Side-chain changes in a nanobody designed against EutN

The target was the ethanolamine utilization protein EutN from Burkholderiaceae, possibly a single domain of it.

Target sequence: MKHELVIADKICHIGTTKESDMILVSGISDNFIKVTILVHASDNGDKQLYRNTGKVVLYGINQITRLVIEEDIEIQQ

Starting nanobody, the binder, numbered sequentially along the chain: QVQLVESGGGLVQAGGSLTLSCVASGRTSRIYYMGWFRQAPGKEREFVAAISWRFDITNYADSVKGRFTISRDDAKNTVYLQMNSLKPEETAVYYCAASRRPRGPSTIEQYAYWGQGTQVTVSS

Predicted complex (target, then binder):
């Protein structure tokens, strides 16, 4: 059984030195994180619904200052 | 769920400096941005500056760039607005605000939590 950080398919708040965004992690390599960009759609009580825009972005691992896994966000289907 | 308390307002002469503080309490882990807005008499509330809660990304209104600096102290759950070279036109009530949205730090509609405001008066 692996005990490593698994962030594939997680909704994250990602930050670089210049910008931040809400993203869904779709792939990870040694040098990059592949994500799709999420945008806020609505609130549902304490949870927030985001829509997947389908815009694919690759972040270089060395660009990322912080990655925060979100637990109170759902993707609108 | 989040309470915001501003302090540091007052009377200052034009060209002077003032530092505002905003202490956040409650469920602060759900805040993405802290911001400052201001409202002069007879005017709409307008954006001044914002800082990301989780990163050190800052945004400023064009009218204050180079003169105002927003910063935070994570240990105190406090955001500061250092205001230098103040102008009489910057007389207003200054409000601290917090947003649970990851985008739009200058957009007032993104901010769900507000303080009561602190008066800043810049005399000529």
């Amino acid at each position: 059984m692996k005990h490593e950080l698994v962030i594939a398919d997680k909704i994250c708040h990602i930050g670089t030195t210049k910008e931040s965004d809400m993203i869904l992690v779709s792939g990870i390599s040694d040098n990059f994180i592949k994500v799709t960009i999420l945008v806020h759609a609505s609130d549902n009580g304490d949870k927030q619904l985001y829509r997947n825009t389908g815009k694919v972005v690759l972040y270089g691992i060395n660009q990322i200052t912080r990655l925060v896994i979100e637990e109170d966000i759902e993707i609108q289907q | 769920q989040v309470q915001l308390v501003e302090s540091g307002g007052g009377l200052v002469q034009a060209g002077g400096s003032l530092t505002l503080s905003c202490v956040a309490s409650g469920r602060t882990s759900r805040i993405y941005y802290m911001g400052w807005f201001r409202q002069a008499p007879g005017k709409e509330r307008e954006f001044v500056a914002a800082i990301s809660w989780r990163f050190d990304i800052t945004n400023y209104a064009d009218s204050v760039k180079g003169r105002f600096t927003i910063s935070r102290d994570d240990a105190k759950n406090t955001v500061y607005l250092q205001m230098n070279s103040l102008k009489p036109e910057e007389t207003a009530v200054y409000y601290c605000a917090a947003s649970r949205r990851p985008r739009g730090p200058s957009t007032i509609e993104q901010y769900a939590y507000w303080g009561q405001g602190t008066q800043v008066t810049v005399s000529s």

Every structure and binding outcome described here came from computational prediction, and none was measured.

The R101Q mutant was predicted to bind the target about as avidly as the parent sequence, which at this point was the starting nanobody. Arg101, in the binder's CDR3, had rested against target His40. Glutamine kept that contact and added a hydrogen bond to the His40 backbone. Elsewhere, binder Arg30 gained links to target Asp43 and Asp46, and binder Arg100 a hydrogen bond to His40. These additions brought no clear benefit, but the result suggested that position 101 did not need a positive charge. The change was not kept.

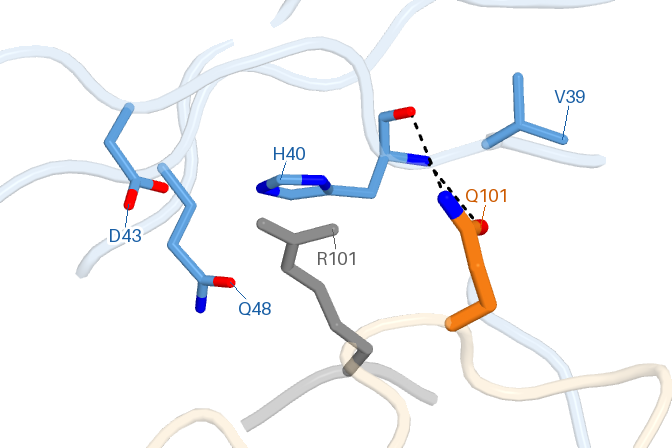
R101Q near target Val39, His40, Asp43 and Gln48, with the old side chain in gray, the new one in orange and the target's residues in blue. In every panel, a dashed line is a polar contact in that particular model; the description keeps to bonds found in a majority of the models.

The binder bearing I57P was expected to stick to the target less well than the parent sequence. Ile57, in CDR2, had lain along target Lys18, Glu19 and Ser20, where a loop runs into a strand. With proline there, the binder could not be placed reliably on the target. Proline has less reach than isoleucine, lacks a backbone amide hydrogen and restricts the chain, so it may have both reduced the contact and distorted CDR2. Ile57 stayed.

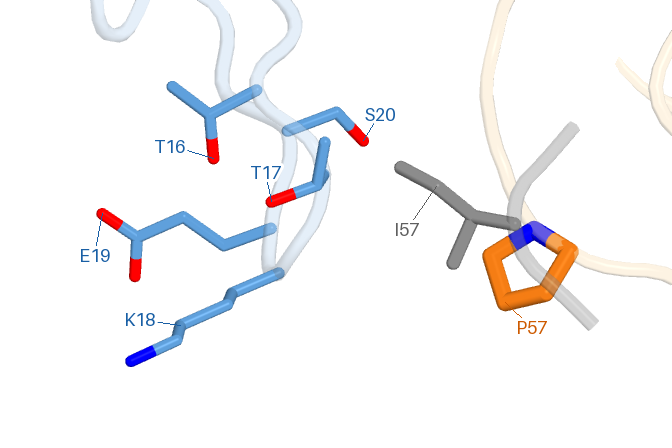
I57P beside the target stretch from Thr16 to Ser20.

Introducing R103S and T107D together gave a predicted decline in binding. In CDR3, Arg103 had formed a salt bridge with target Asp21, while Thr107 had no consistent contact with the target. The mutant's pose was uncertain. Serine is too short and uncharged to replace that bridge, and the added aspartate made the loop less positive still, which may have suited this acidic target poorly. The two effects could not be separated, and both changes were dropped.

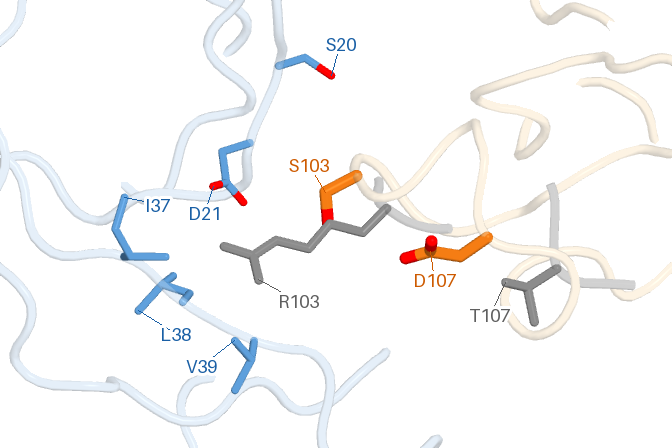
R103S and T107D, shown with target Ser20, Asp21, Ile37, Leu38 and Val39.

For R100Y with R101S, the short version was that modelled binding got worse. Binder Arg100 had only grazed target Asp46 and Gln48, and Arg101 had leaned on target His40. No dependable arrangement emerged for the mutant. Since glutamine had been tolerated at 101, losing that charge alone was an unlikely explanation. Serine's small size, the tyrosine at 100 or the removal of both charges at once could each have been responsible. The parent sequence was retained.

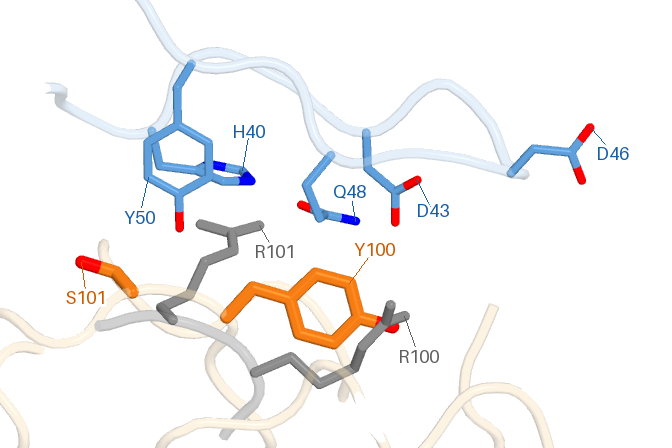
R100Y and R101S near target His40, Asp43, Asp46, Gln48 and Tyr50.

The R30E change pushed predicted binding downward. Arg30, in the binder's CDR1, had sat against target Asp72 and formed a salt bridge with it. The glutamate mutant had no trustworthy pose, but in the parent's geometry it would have put a negative charge near both Asp72 and Asp46 of the target. Repulsion between like charges was therefore a plausible cause. A charge reversal does not show, however, whether the original salt bridge was itself valuable. The change was discarded.

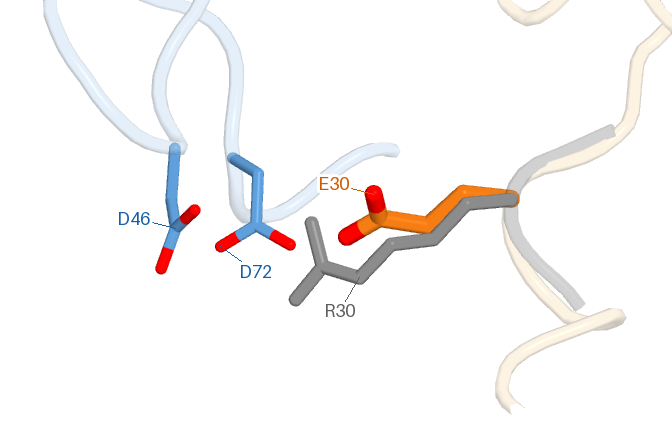
R30E laid onto the earlier design's pose, with target Asp46 and Asp72.

The mutant combining Y32F, R100H and R103K was computed to bind less avidly than the parent sequence. Tyr32, in CDR1, had contacted target His13 and Met22 and hydrogen-bonded to Glu70. Binder Arg100 had been at the margin of target Asp46 and Gln48, and Arg103 had paired with target Asp21. The mutant did not settle into a credible complex. Each change looked mild but removed something: the tyrosine hydroxyl, most of the charge at 100, and the broad guanidinium group at 103. None could be singled out here, and none was kept.

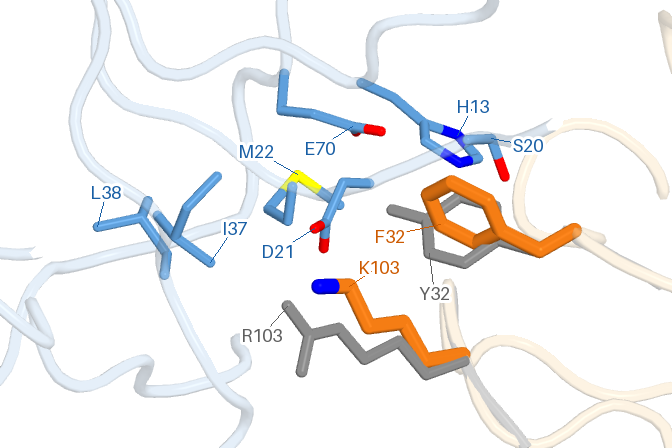
Y32F and R103K laid onto the earlier design's pose, with target residues including His13, Asp21, Met22 and Glu70.

With P102I, the binder was predicted to stick to the target far better than the parent sequence. Pro102, in CDR3, had touched His13 and Met22, both on target strands. Isoleucine held on to these and reached Asp21 as well. Binder Arg30 also came to rest against target Asp46, while binder Tyr33 lost its hydrogen bond to target Ser20. A branched hydrophobic side chain probably filled the space by the methionine and the histidine ring more completely, and removing proline may have let the loop adjust. This mutant became the parent sequence.

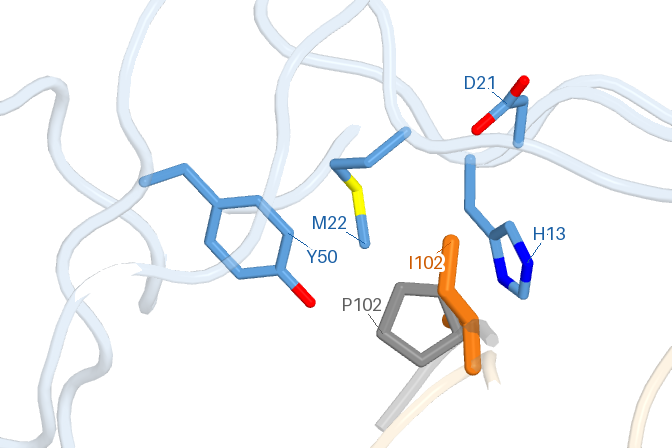
P102I among target His13, Asp21, Met22 and Tyr50.

Introducing I102R produced a steep decline in predicted binding. The isoleucine's contacts with target His13, Asp21 and Met22 gave way to a complex that could not be modelled with any certainty. The nearby Asp21 might seem to invite an arginine, but binder Arg103 was already paired with it. A long, charged side chain was probably a poor fit for a partly nonpolar spot that had accepted proline and favored isoleucine. Ile102 was retained.

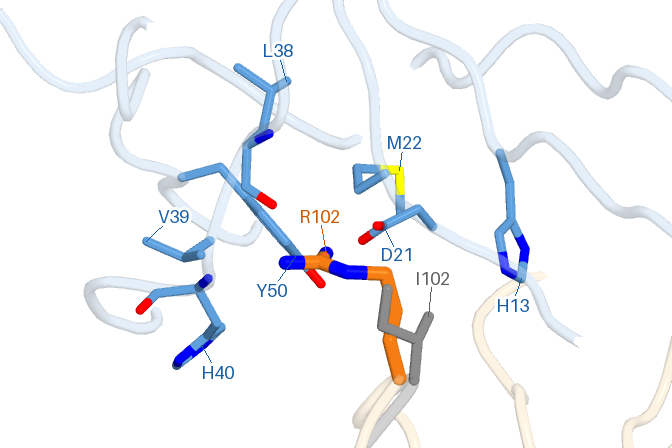
I102R laid onto the earlier design's pose, with target residues including His13, Asp21, Met22 and His40.

For R30N, the computed verdict was likely no change in binding. In this parent sequence, binder Arg30 lay against target Asp46 and Asp72 and formed salt bridges with both. Asparagine only brushed them, but binder Arg27 picked up a salt bridge to Asp72, which may have compensated. Set beside R30E, this suggested that avoiding a negative charge at position 30 mattered more than having a positive one. The change was not carried forward.

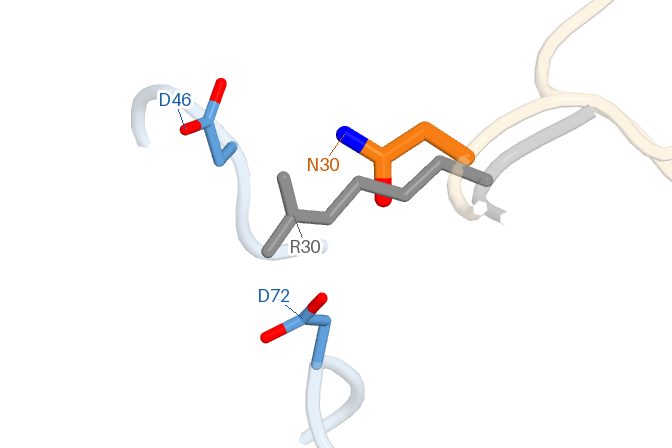
R30N near target Asp46 and Asp72.

Together, R100K and R103W drove predicted binding sharply downward. In the parent sequence, binder Arg100 now hydrogen-bonded to the backbone of target Gly45 and Asp46, and its own backbone bonded to target Gln48. Arg103 still bridged to target Asp21. The mutant's placement was unreliable. Lysine keeps the charge but cannot reproduce arginine's spread of hydrogen bonds, and tryptophan offers bulk with no charge for Asp21. Either loss could have accounted for the outcome, and both arginines stayed.

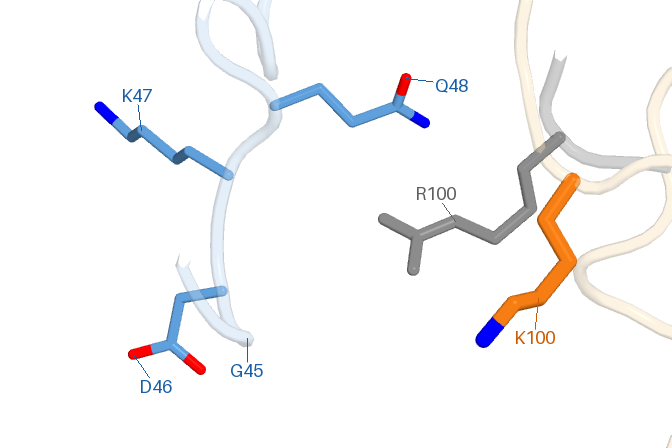
R100K beside target Gly45, Asp46, Lys47 and Gln48.

The R54K mutant was expected to bind the target less avidly than the parent sequence. Arg54, in CDR2, had hydrogen-bonded to target His13, lain against Val68 and formed a salt bridge with Glu70. Lysine preserved the salt bridge and made a backbone hydrogen bond to target Arg66, but lost the His13 and Val68 contacts. Charge alone was apparently not enough. The flat guanidinium group probably mattered because it could serve several neighbors at once, and Arg54 was kept.

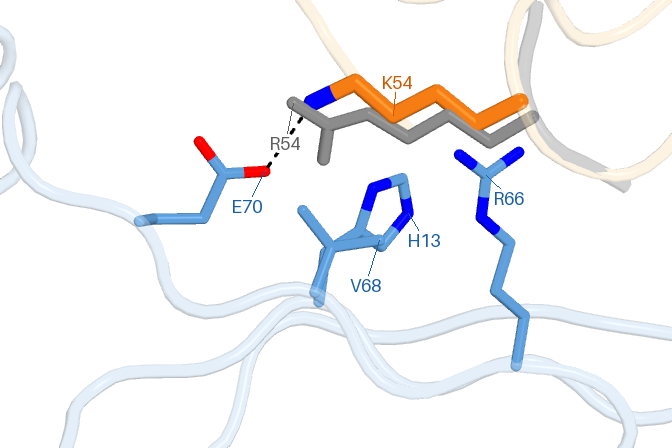
R54K among target His13, Arg66, Val68 and Glu70.

The binder bearing Y32F, F55E and I102V was predicted to stick to the target far worse than the parent sequence. Phe55, in CDR2, had covered target His13, Ile14, Gly15, Ser20 and Arg66. Binder Tyr32 had engaged target His13, Met22 and Glu70, and Ile102 had nestled against His13, Asp21 and Met22. No convincing pose was found for the mutant. Glutamate replaced a broad aromatic face with a charge, valine shortened the side chain at 102, and phenylalanine lacked the hydroxyl for Glu70. All these changes bordered target His13, so the blame could not be apportioned, and all were dropped.

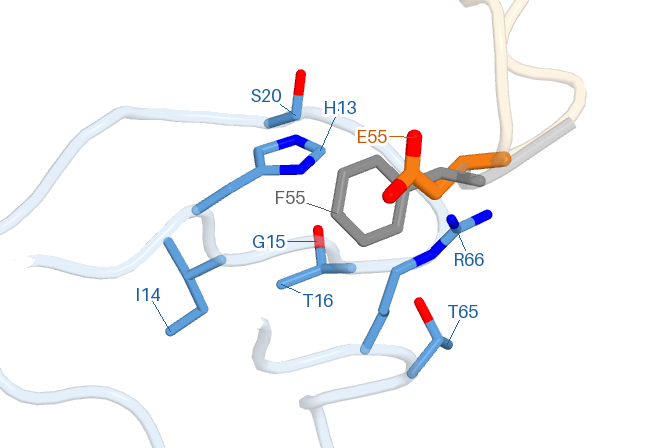
F55E with target residues including His13, Ile14, Gly15, Ser20 and Arg66.

Introducing Y32F alone brought a large decline in predicted binding. Binder Tyr32 had set its ring against target His13, Met22 and Glu70 and hydrogen-bonded to Glu70. Phenylalanine differs only in lacking the hydroxyl, yet the mutant could no longer be positioned with confidence. The bond to Glu70 was thus probably an important anchor. This change could also have been enough to explain the preceding mutant, leaving the individual costs of F55E and I102V unknown. Tyr32 stayed.

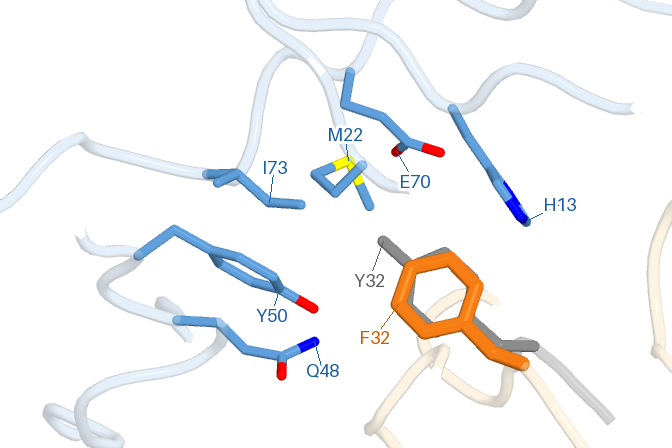
Y32F with target residues including His13, Met22 and Glu70.

For W53I with P105S, the prediction was likely better binding. Neither Trp53 in CDR2 nor Pro105 in CDR3 had maintained contact with the target, and neither replacement did so. The contacts therefore did not explain the gain. An effect on the shape or flexibility of the loops was possible, but neither change was tested alone. Both were carried into the new parent sequence.

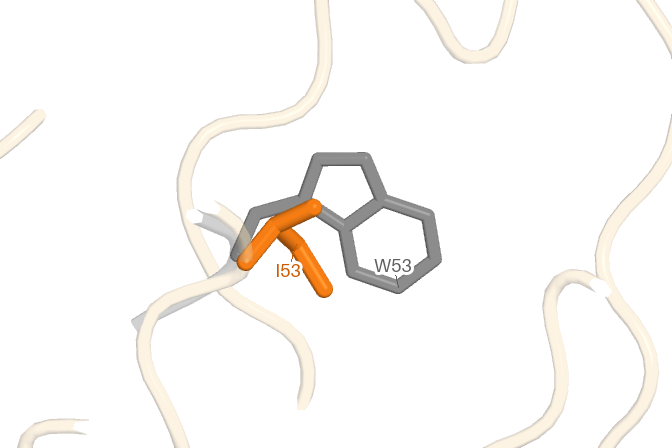
W53I, with no target residue close enough to be drawn.

The I57F change moved predicted binding essentially nowhere. Binder Ile57 had been resting on target Lys18 and Glu19. Phenylalanine kept these contacts and extended to Thr17, while binder Arg103 gained a hydrogen bond to the backbone of target Ser20. This polar loop seemed to have room for a larger hydrophobic side chain without rewarding it. Together with I57P, the result pointed to a position that tolerated bulk but not proline. Isoleucine was retained.

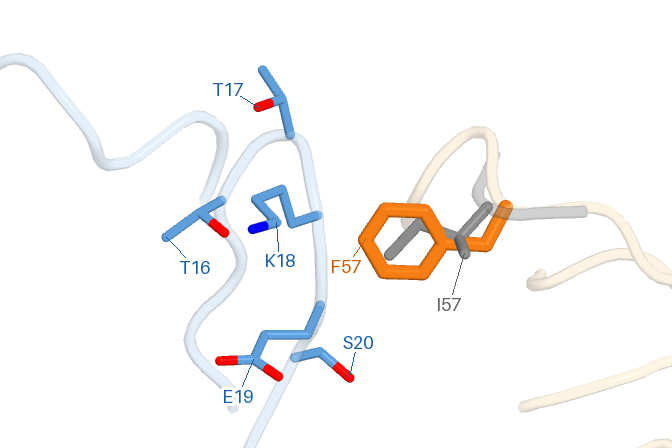
I57F along the target stretch from Thr16 to Ser20.

The R30N mutant, made this time from the parent sequence carrying W53I and P105S, was again expected to bind about as avidly as its parent. Binder Arg30's salt bridges to target Asp46 and Asp72 were reduced to glancing contacts by asparagine. Meanwhile binder Arg27 settled against Asp46, and binder Arg100 gained a hydrogen bond to the backbone of target Gly45 and a contact with Gln48. Once more, other arginines appeared to make up the difference. The parent sequence was left as it was.

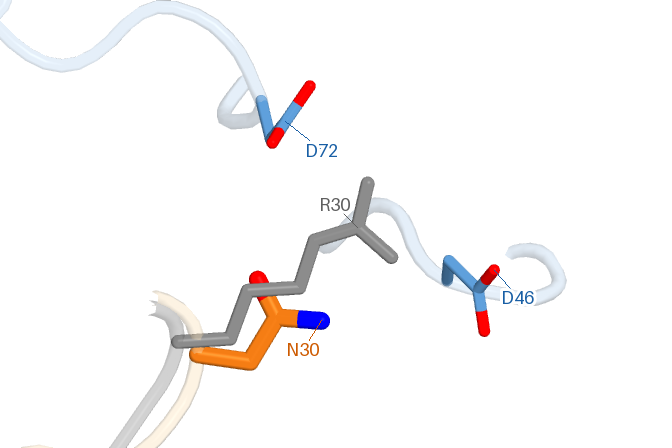
R30N with target Asp46 and Asp72.

The binder bearing S29P, D56G and S106P was predicted to stick to the target better than the parent sequence. Ser29, in CDR1, had made no lasting contact, whereas proline there lay against target Asp46. Position 56 in CDR2 and position 106 in CDR3 had no steady contact before or after. Binder Thr28 now touched and hydrogen-bonded to Asp46, and Asp74 in the binder's framework formed a salt bridge with target Arg66. In exchange, binder Arg27 and Arg30 lost their bridges to target Asp46 and Asp72, respectively, and binder Tyr32 lost contact with target Met22. The prolines may have stiffened their loops, and glycine may have eased a turn while removing a negative charge, but no single change could be credited. All three were kept.

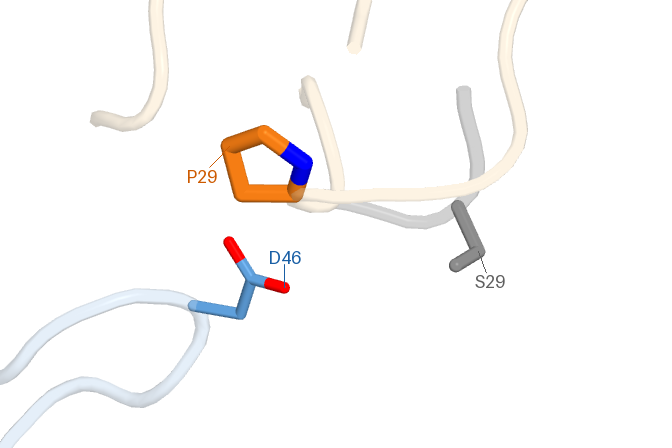
S29P beside target Asp46, with the old binder laid onto the new pose.

That mutant was the best design overall, carrying S29P, W53I, D56G, P102I, P105S and S106P. It had a confidently modelled interface and was predicted to bind far better than the starting nanobody.

Final sequence: QVQLVESGGGLVQAGGSLTLSCVASGRTPRIYYMGWFRQAPGKEREFVAAISIRFGITNYADSVKGRFTISRDDAKNTVYLQMNSLKPEETAVYYCAASRRIRGSPTIEQYAYWGQGTQVTVSS

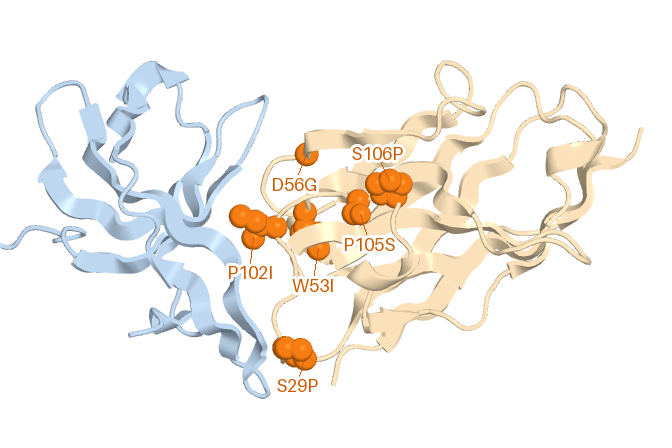
The whole final complex, with the target in pale blue, the binder in pale orange and the side chains that differ from the start as orange spheres.

The predictions favored a binder that surrounded target His13 and engaged the nearby Met22 and Glu70. The clearest preferences were for a branched hydrophobic isoleucine at binder position 102, a tyrosine at 32 whose hydroxyl reached Glu70, and an arginine at 54 that spanned His13, Val68 and Glu70. The best design also kept aromatic Phe55 over target His13 to Gly15, Arg103 paired with target Asp21, and Arg100 bound to target Asp43 and the backbone of Gly45 to Lys47. Every mutant that altered one of those three fared worse, though always in company with other changes.

The edges were more forgiving in the models. Position 30 accepted asparagine, 57 accepted phenylalanine and 101 accepted glutamine, and extra contacts there did not by themselves improve the outlook. Binder Thr28 and Pro29 against target Asp46, and Asp74 paired with target Arg66, accompanied a gain, and grouped changes at loop positions away from the target also helped. The predictions argued against a negative charge at 30, proline at 57, arginine at 102, and the seemingly conservative swaps to phenylalanine at 32 and lysine at 54.